# Mutating a nanobody against a DUF3969 protein

The target was a DUF3969 domain-containing protein from Pseudomonadaceae.

Target sequence: MQNLTLEFEENAAEFYIASLARGILEGIKSGALTAETGIWSLGRPVLRNALAITSISTELTEVLEGFDELDALAELGIDPRPTLQRMIDALDRCQRSTDNRETSLIIRAFSAP

Starting nanobody, numbered sequentially along the chain: EVQLVESGGGVVQPGRSLRLSCAASGFTLSDYDFHWVRQAPGKGLEWIGNIKPDGDTKYNPSLKSLVTISRDDSTNTLYLQMNSLRAEDTAIYYCARRNNDDRYDTENHDVSWGKGTLVTVSS

Every structure and outcome described here was predicted by computation, and none was measured in an experiment.

1. The first mutation was D to S at position 101, in the nanobody's CDR3. This mutant was predicted to bind about as strongly as the starting design, which remained the template. Neither the aspartate nor the serine made a lasting contact with the target, so trading a negative charge for a small hydroxyl group apparently left the interface with little to gain or lose.

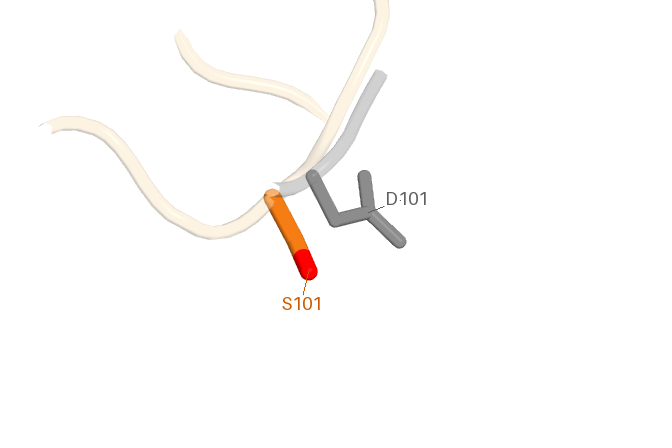
D to S at position 101, with the old side chain in gray and the new one in orange; target residues, blue in these close-ups, are too distant to appear here. These views use one predicted model apiece and draw its polar contacts as dashes; the discussion ignores those that don't recur across predictions.

2. D to N at position 33, in CDR1, was a predicted gain for binding, and the mutant became the template. D33 had held its negative charge close to that of the target's E75. Asparagine, similar in size but neutral, formed a hydrogen bond with that glutamate, and replacing a repulsion with an attraction likely explained the gain. Elsewhere, the nanobody's P61 settled against target E62, and its Y104 against target A74.

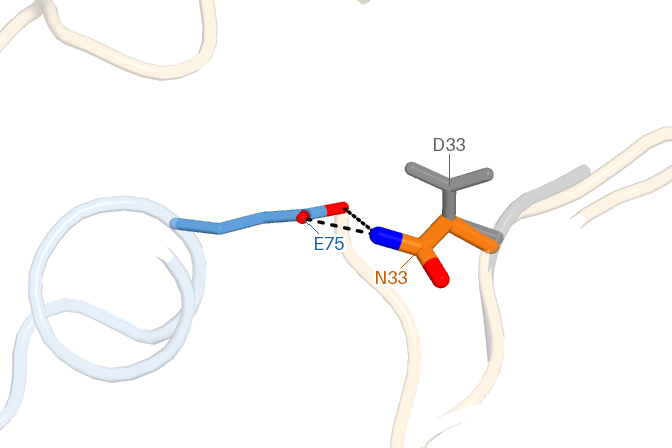
D to N at position 33, shown with the target's E75.

3. Also in CDR1 came H to I at position 35. In silico, affinity declined sharply relative to the template, and the mutation was dropped. H35 had rested against the target's A72 and L76 while hydrogen-bonding to E75. With isoleucine, the nanobody could not be placed reliably on the target, so there were no new contacts to read. One plausible reason was that a purely hydrocarbon side chain had no way to bond with the glutamate.

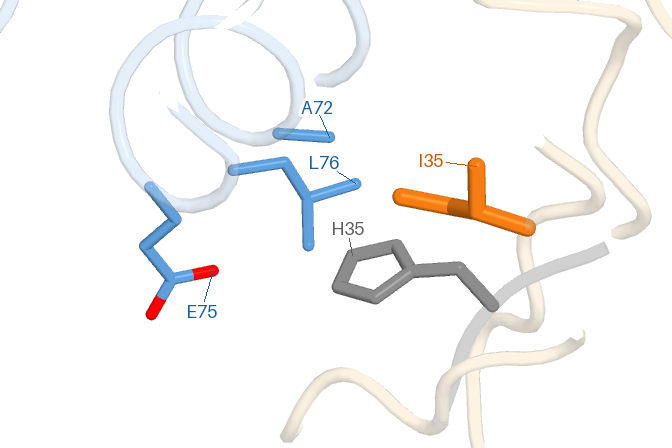
H to I at position 35, shown with target residues A72, E75 and L76.

4. F to V at position 34, in CDR1, was modelled as favorable for binding, and it joined N33 in the template. Neither side chain touched the target consistently, so the contacts did not explain the result. Position 34 lay between two nanobody residues that bonded to target E75, and the smaller valine may have changed how the loop supported them, though that was only a guess.

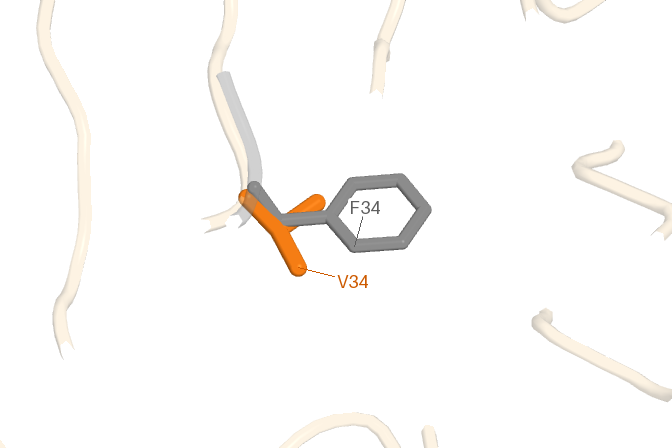
F to V at position 34, with no target residue near enough to draw.

5. For H to F at position 109, in CDR3, the computed result was essentially unaltered binding, and the template kept its histidine. H109 had lain against G77, in a loop of the target, whereas phenylalanine found no stable partner. The nanobody's Y104 also lost touch with target A74. Since the mutant gave up both contacts at no clear cost, neither seemed essential.

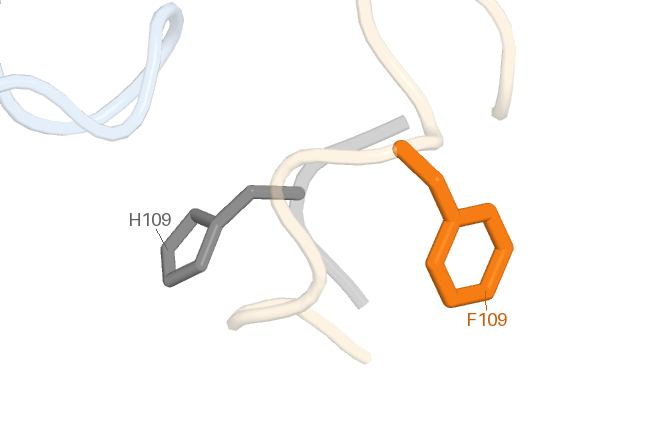
H to F at position 109, with the old binder overlaid on the new pose and no target residue in range.

6. The next mutant carried Y to H at position 104, in CDR3. The takeaway was that predicted binding held steady, so the template stayed as it was. Y104 had leaned on the target's E36 and A74 and made a hydrogen bond to D71. The smaller histidine ring maintained none of these interactions, which suggested that the tyrosine contributed less than its well-connected appearance implied.

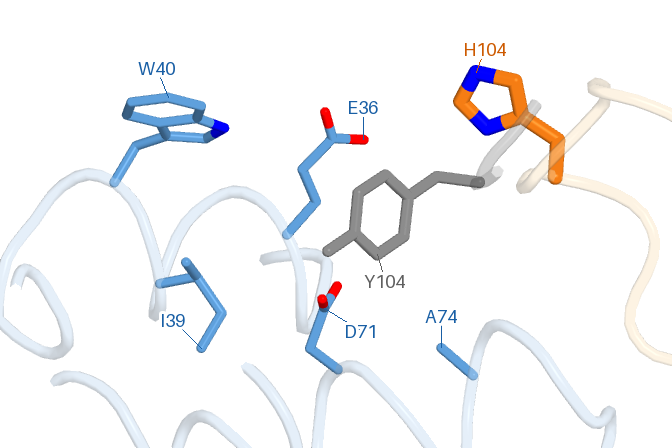
Y to H at position 104, shown with target residues E36, I39, W40, D71 and A74.

7. The mutant with Y to T at position 104 was expected to bind about as strongly as the template, and it was not carried forward. Threonine also has a hydroxyl group, but on a much shorter side chain. It only grazed the target's E36, without the tyrosine's hold on A74 or its bond to D71. An aromatic ring was apparently optional at this point in CDR3.

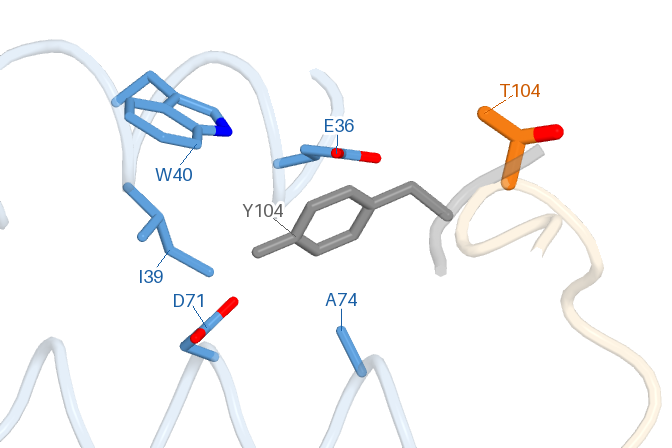
Y to T at position 104, alongside the target's E36, I39, W40, D71 and A74.

8. V to R at position 111, in CDR3, was a large predicted loss for binding, and the valine stayed. V111 had made a hydrophobic contact with the target's L76, while arginine formed no lasting contact at all. The nanobody's R98 also lost its hydrogen bond to the backbone of target E75, and its Y104 let go of target E36 and D71. A long, charged side chain probably fitted poorly beside the leucine and unsettled the rest of CDR3.

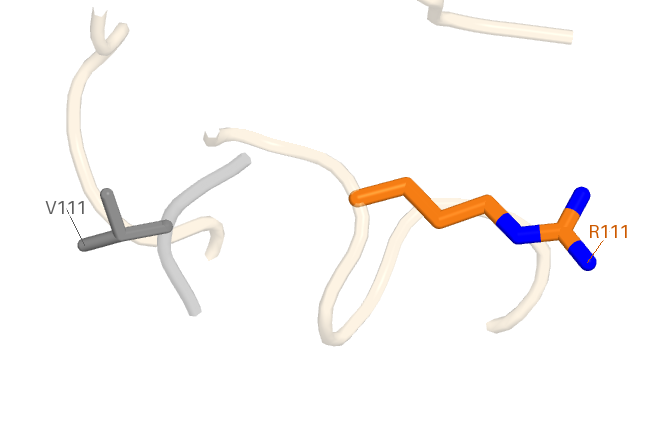
V to R at position 111, with the old binder laid over the new pose and no target residue close enough to show.

9. With Y to D at position 104, affinity in silico was on par with the template, which kept its tyrosine. The contacts with target E36, D71 and A74 disappeared, and aspartate made no steady ones in their place. A new negative charge could have been costly near E36 and D71, both acidic, but the short side chain presumably stayed far enough away to avoid much repulsion.

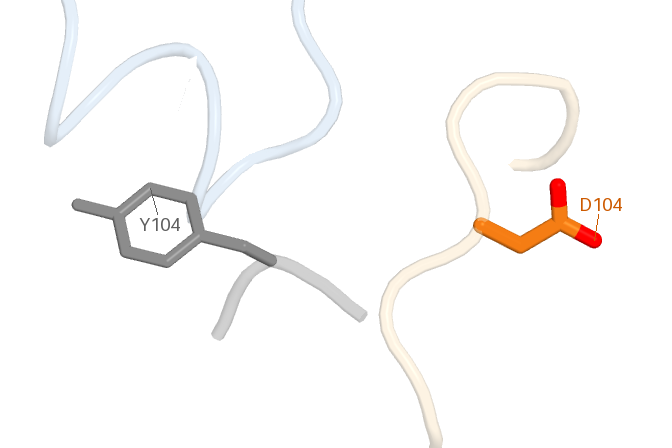
Y to D at position 104, with the old binder superimposed on the new pose and no target residue within drawing distance.

10. V to H at position 111 was predicted to be unfavorable for binding and was set aside, although the decline was milder than with arginine. Histidine failed to keep the valine's contact with target L76. The hydrogen bonds from nanobody R98 to the target's E75 backbone and from nanobody Y104 to target D71 also went, as did the contact between nanobody H109 and target G77. The nanobody's N33 and V37 gained packing against target E75 and I78, respectively, but evidently not enough to compensate. Both mutants at 111 pointed to a preference for a compact, nonpolar side chain.

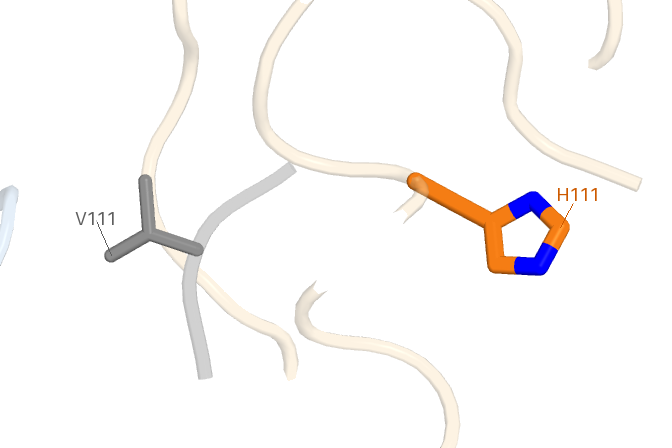
V to H at position 111, with the old binder overlaid on the new pose and no target residue near enough to appear.

11. For Y to W at position 104, computed binding to the target was about the same, and the template was unchanged. Tryptophan's larger ring system still rested on target E36, but it lacked the tyrosine's contact with A74 and its hydrogen bond to D71. Small, acidic and bulky aromatic residues had all fared alike here, suggesting that this position carried little of the interface.

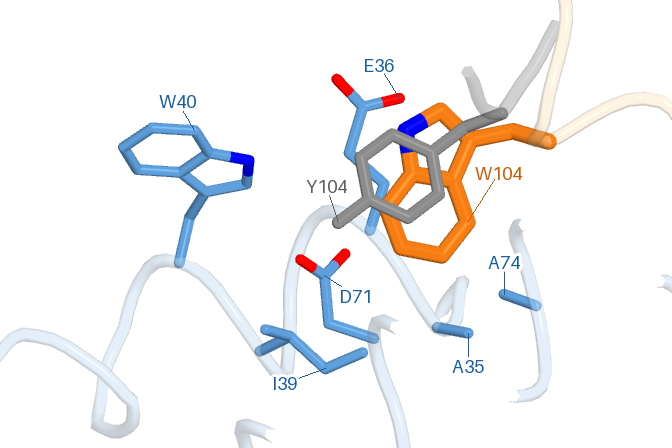
Y to W at position 104, shown with target residues A35, E36, I39, W40, D71 and A74.

12. At the base of CDR3 came A to W at position 96. The upshot was that predicted binding deteriorated severely, and the alanine was retained. A96 had only brushed the target's L76, and the tryptophan mutant yielded no trustworthy arrangement of the complex. A light contact need not mean spare room: the large indole ring probably crowded either L76 or the surrounding nanobody residues.

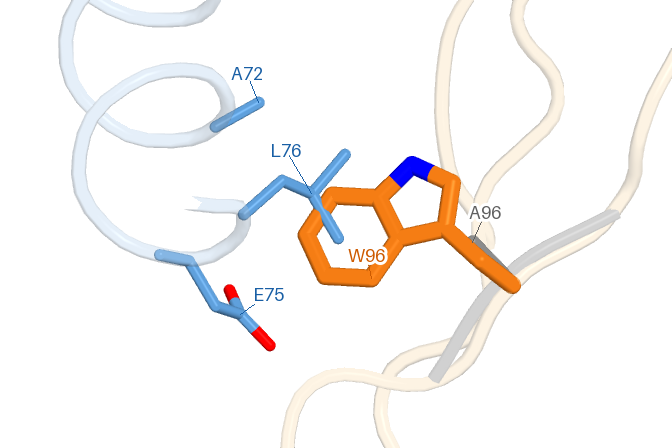
A to W at position 96, with the mutant laid onto the template's pose beside target residues A72, E75 and L76.

13. H to I at position 35 came up again, this time in a template containing V34. The mutant was predicted to bind far less strongly and was discarded. Where histidine had engaged the target's A72, E75 and L76, isoleucine once more left the binding geometry uncertain. Changing the neighboring residue had evidently not made this mutation any easier to accommodate.

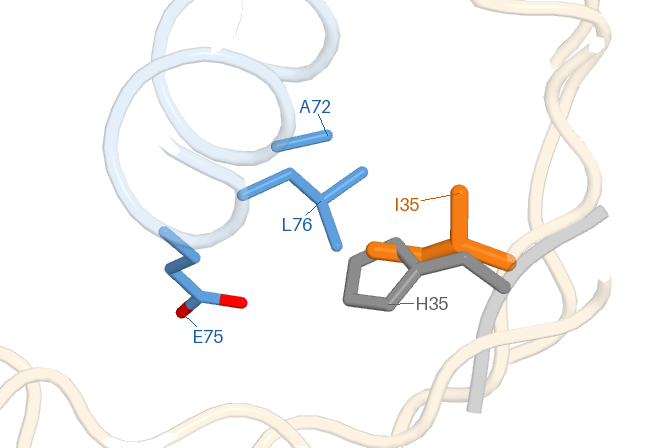
H to I at position 35, alongside the target's A72, E75 and L76.

14. H to Y at position 35 was a heavy loss for modelled binding, so the template kept H35. Tyrosine preserved the packing against target A72 and L76 but not the hydrogen bond to E75. The bonds from nanobody N33 to target E75 and from nanobody Y104 to target D71 broke as well. Packing alone thus seemed insufficient, and the longer ring may have put its polar group in an unsuitable place while disturbing nearby bonds.

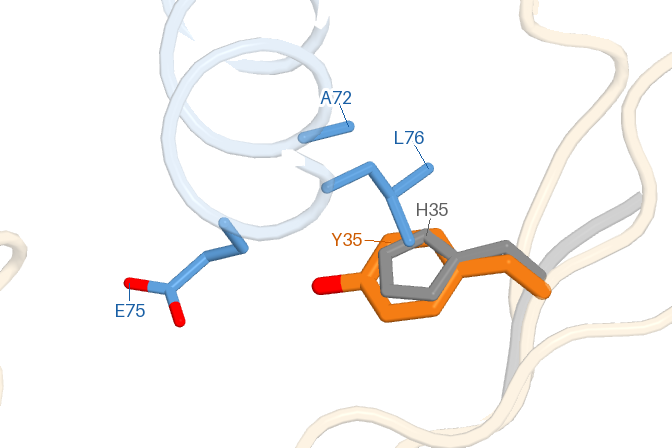
H to Y at position 35, shown with target residues A72, E75 and L76.

15. With H to T at position 35, affinity in silico fell far below that of the template, and the mutation was not kept. No dependable model of the complex emerged to compare with the histidine's contacts. Threonine can form hydrogen bonds, but it was probably too short to reach target E75 while also covering A72 and L76. Taken together, the replacements suggested that this site needed both histidine's shape and its well-placed ring nitrogen.

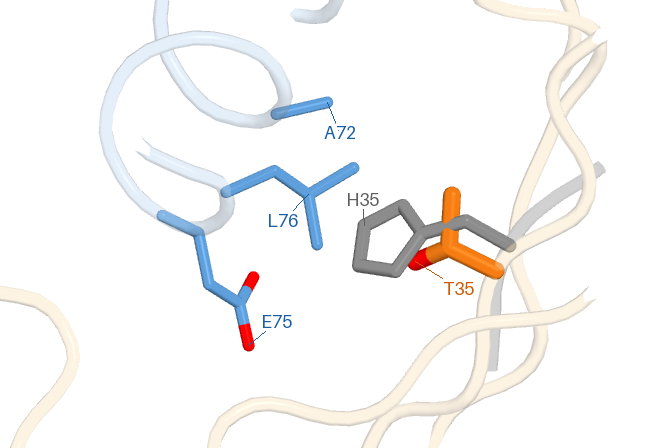
H to T at position 35, with the target's A72, E75 and L76 drawn.

16. N to R at position 33, in CDR1, was predicted to be neutral for binding, and asparagine remained in the template. Arginine replaced the hydrogen bond to target E75 with salt bridges to both D71 and E75, while the nanobody's Y104 slipped off target A74. The cost of stripping water from the charges and immobilizing a flexible side chain may have offset the added attraction. The earlier gain at this position had perhaps come mostly from removing the negative charge.

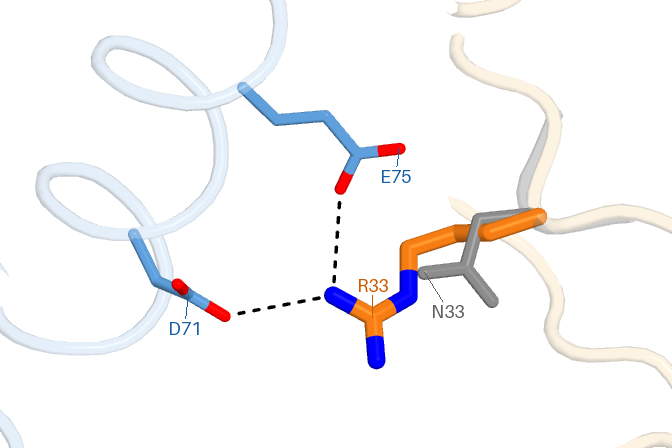
N to R at position 33, shown with target residues D71 and E75.

17. For H to V at position 109, in CDR3, the computed result was tighter binding to the target, and the mutant became the template. Valine sat against target G77 just as histidine had, so the contacts alone did not account for the improvement. Glycine leaves its backbone exposed, and a small, branched side chain may have fitted that surface more comfortably than the ring of either histidine or phenylalanine.

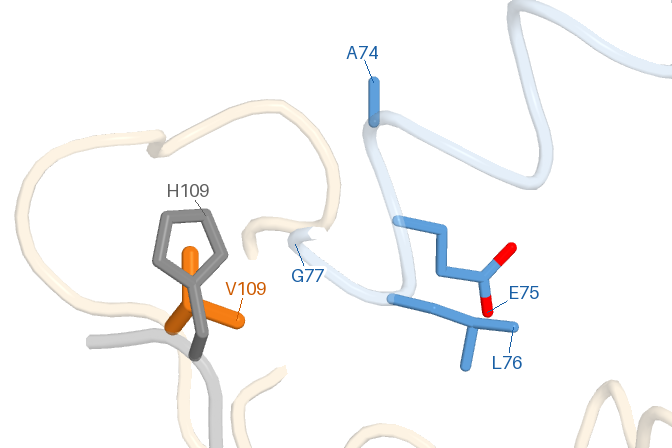
H to V at position 109, shown with target residues A74, E75, L76 and G77.

The best design overall combined D to N at position 33, F to V at position 34 and H to V at position 109. Its predicted binding was far better than that of the starting nanobody, and its interface was modelled with confidence.

Final sequence: EVQLVESGGGVVQPGRSLRLSCAASGFTLSDYNVHWVRQAPGKGLEWIGNIKPDGDTKYNPSLKSLVTISRDDSTNTLYLQMNSLRAEDTAIYYCARRNNDDRYDTENVDVSWGKGTLVTVSS

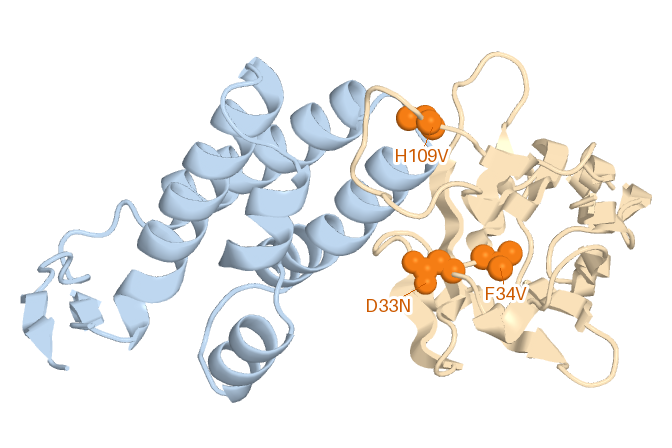
The whole final complex, with the target in pale blue, the nanobody in pale orange and the side chains that differ from the start as orange spheres.

The predictions favored a binder that met this target's acidic, largely helical surface with hydrogen-bond donors and positive charges. Target E75 was the hub, taking hydrogen bonds from the nanobody's N33 and H35, another to its backbone from R98, and a salt bridge from R103, which also paired with target D71. Next to this polar cluster, the target called for nonpolar partners: nanobody V111 on target L76, V109 on target G77, and L45 and W113 on target I78.

The framework supplied further contacts, although no mutant tested their importance. Nanobody W47 lay across target D68, E69 and A72, and nanobody P61 against target E62, E65 and G66. The nanobody's N60 hydrogen-bonded to target E69, and its K64 formed a salt bridge with target E65.

For a designer, the predictions favored keeping histidine at 35, a compact hydrophobic residue such as valine at 111 and the small alanine at 96. They also favored a hydrogen-bond donor at 33, where asparagine served as well as arginine, and valine at both 34 and 109. Positions 101 and 104 tolerated every replacement tried. The things to avoid were a negative charge facing target E75, any loss of the fit that H35 provided, and bulky or charged side chains in place of the small ones beside target L76.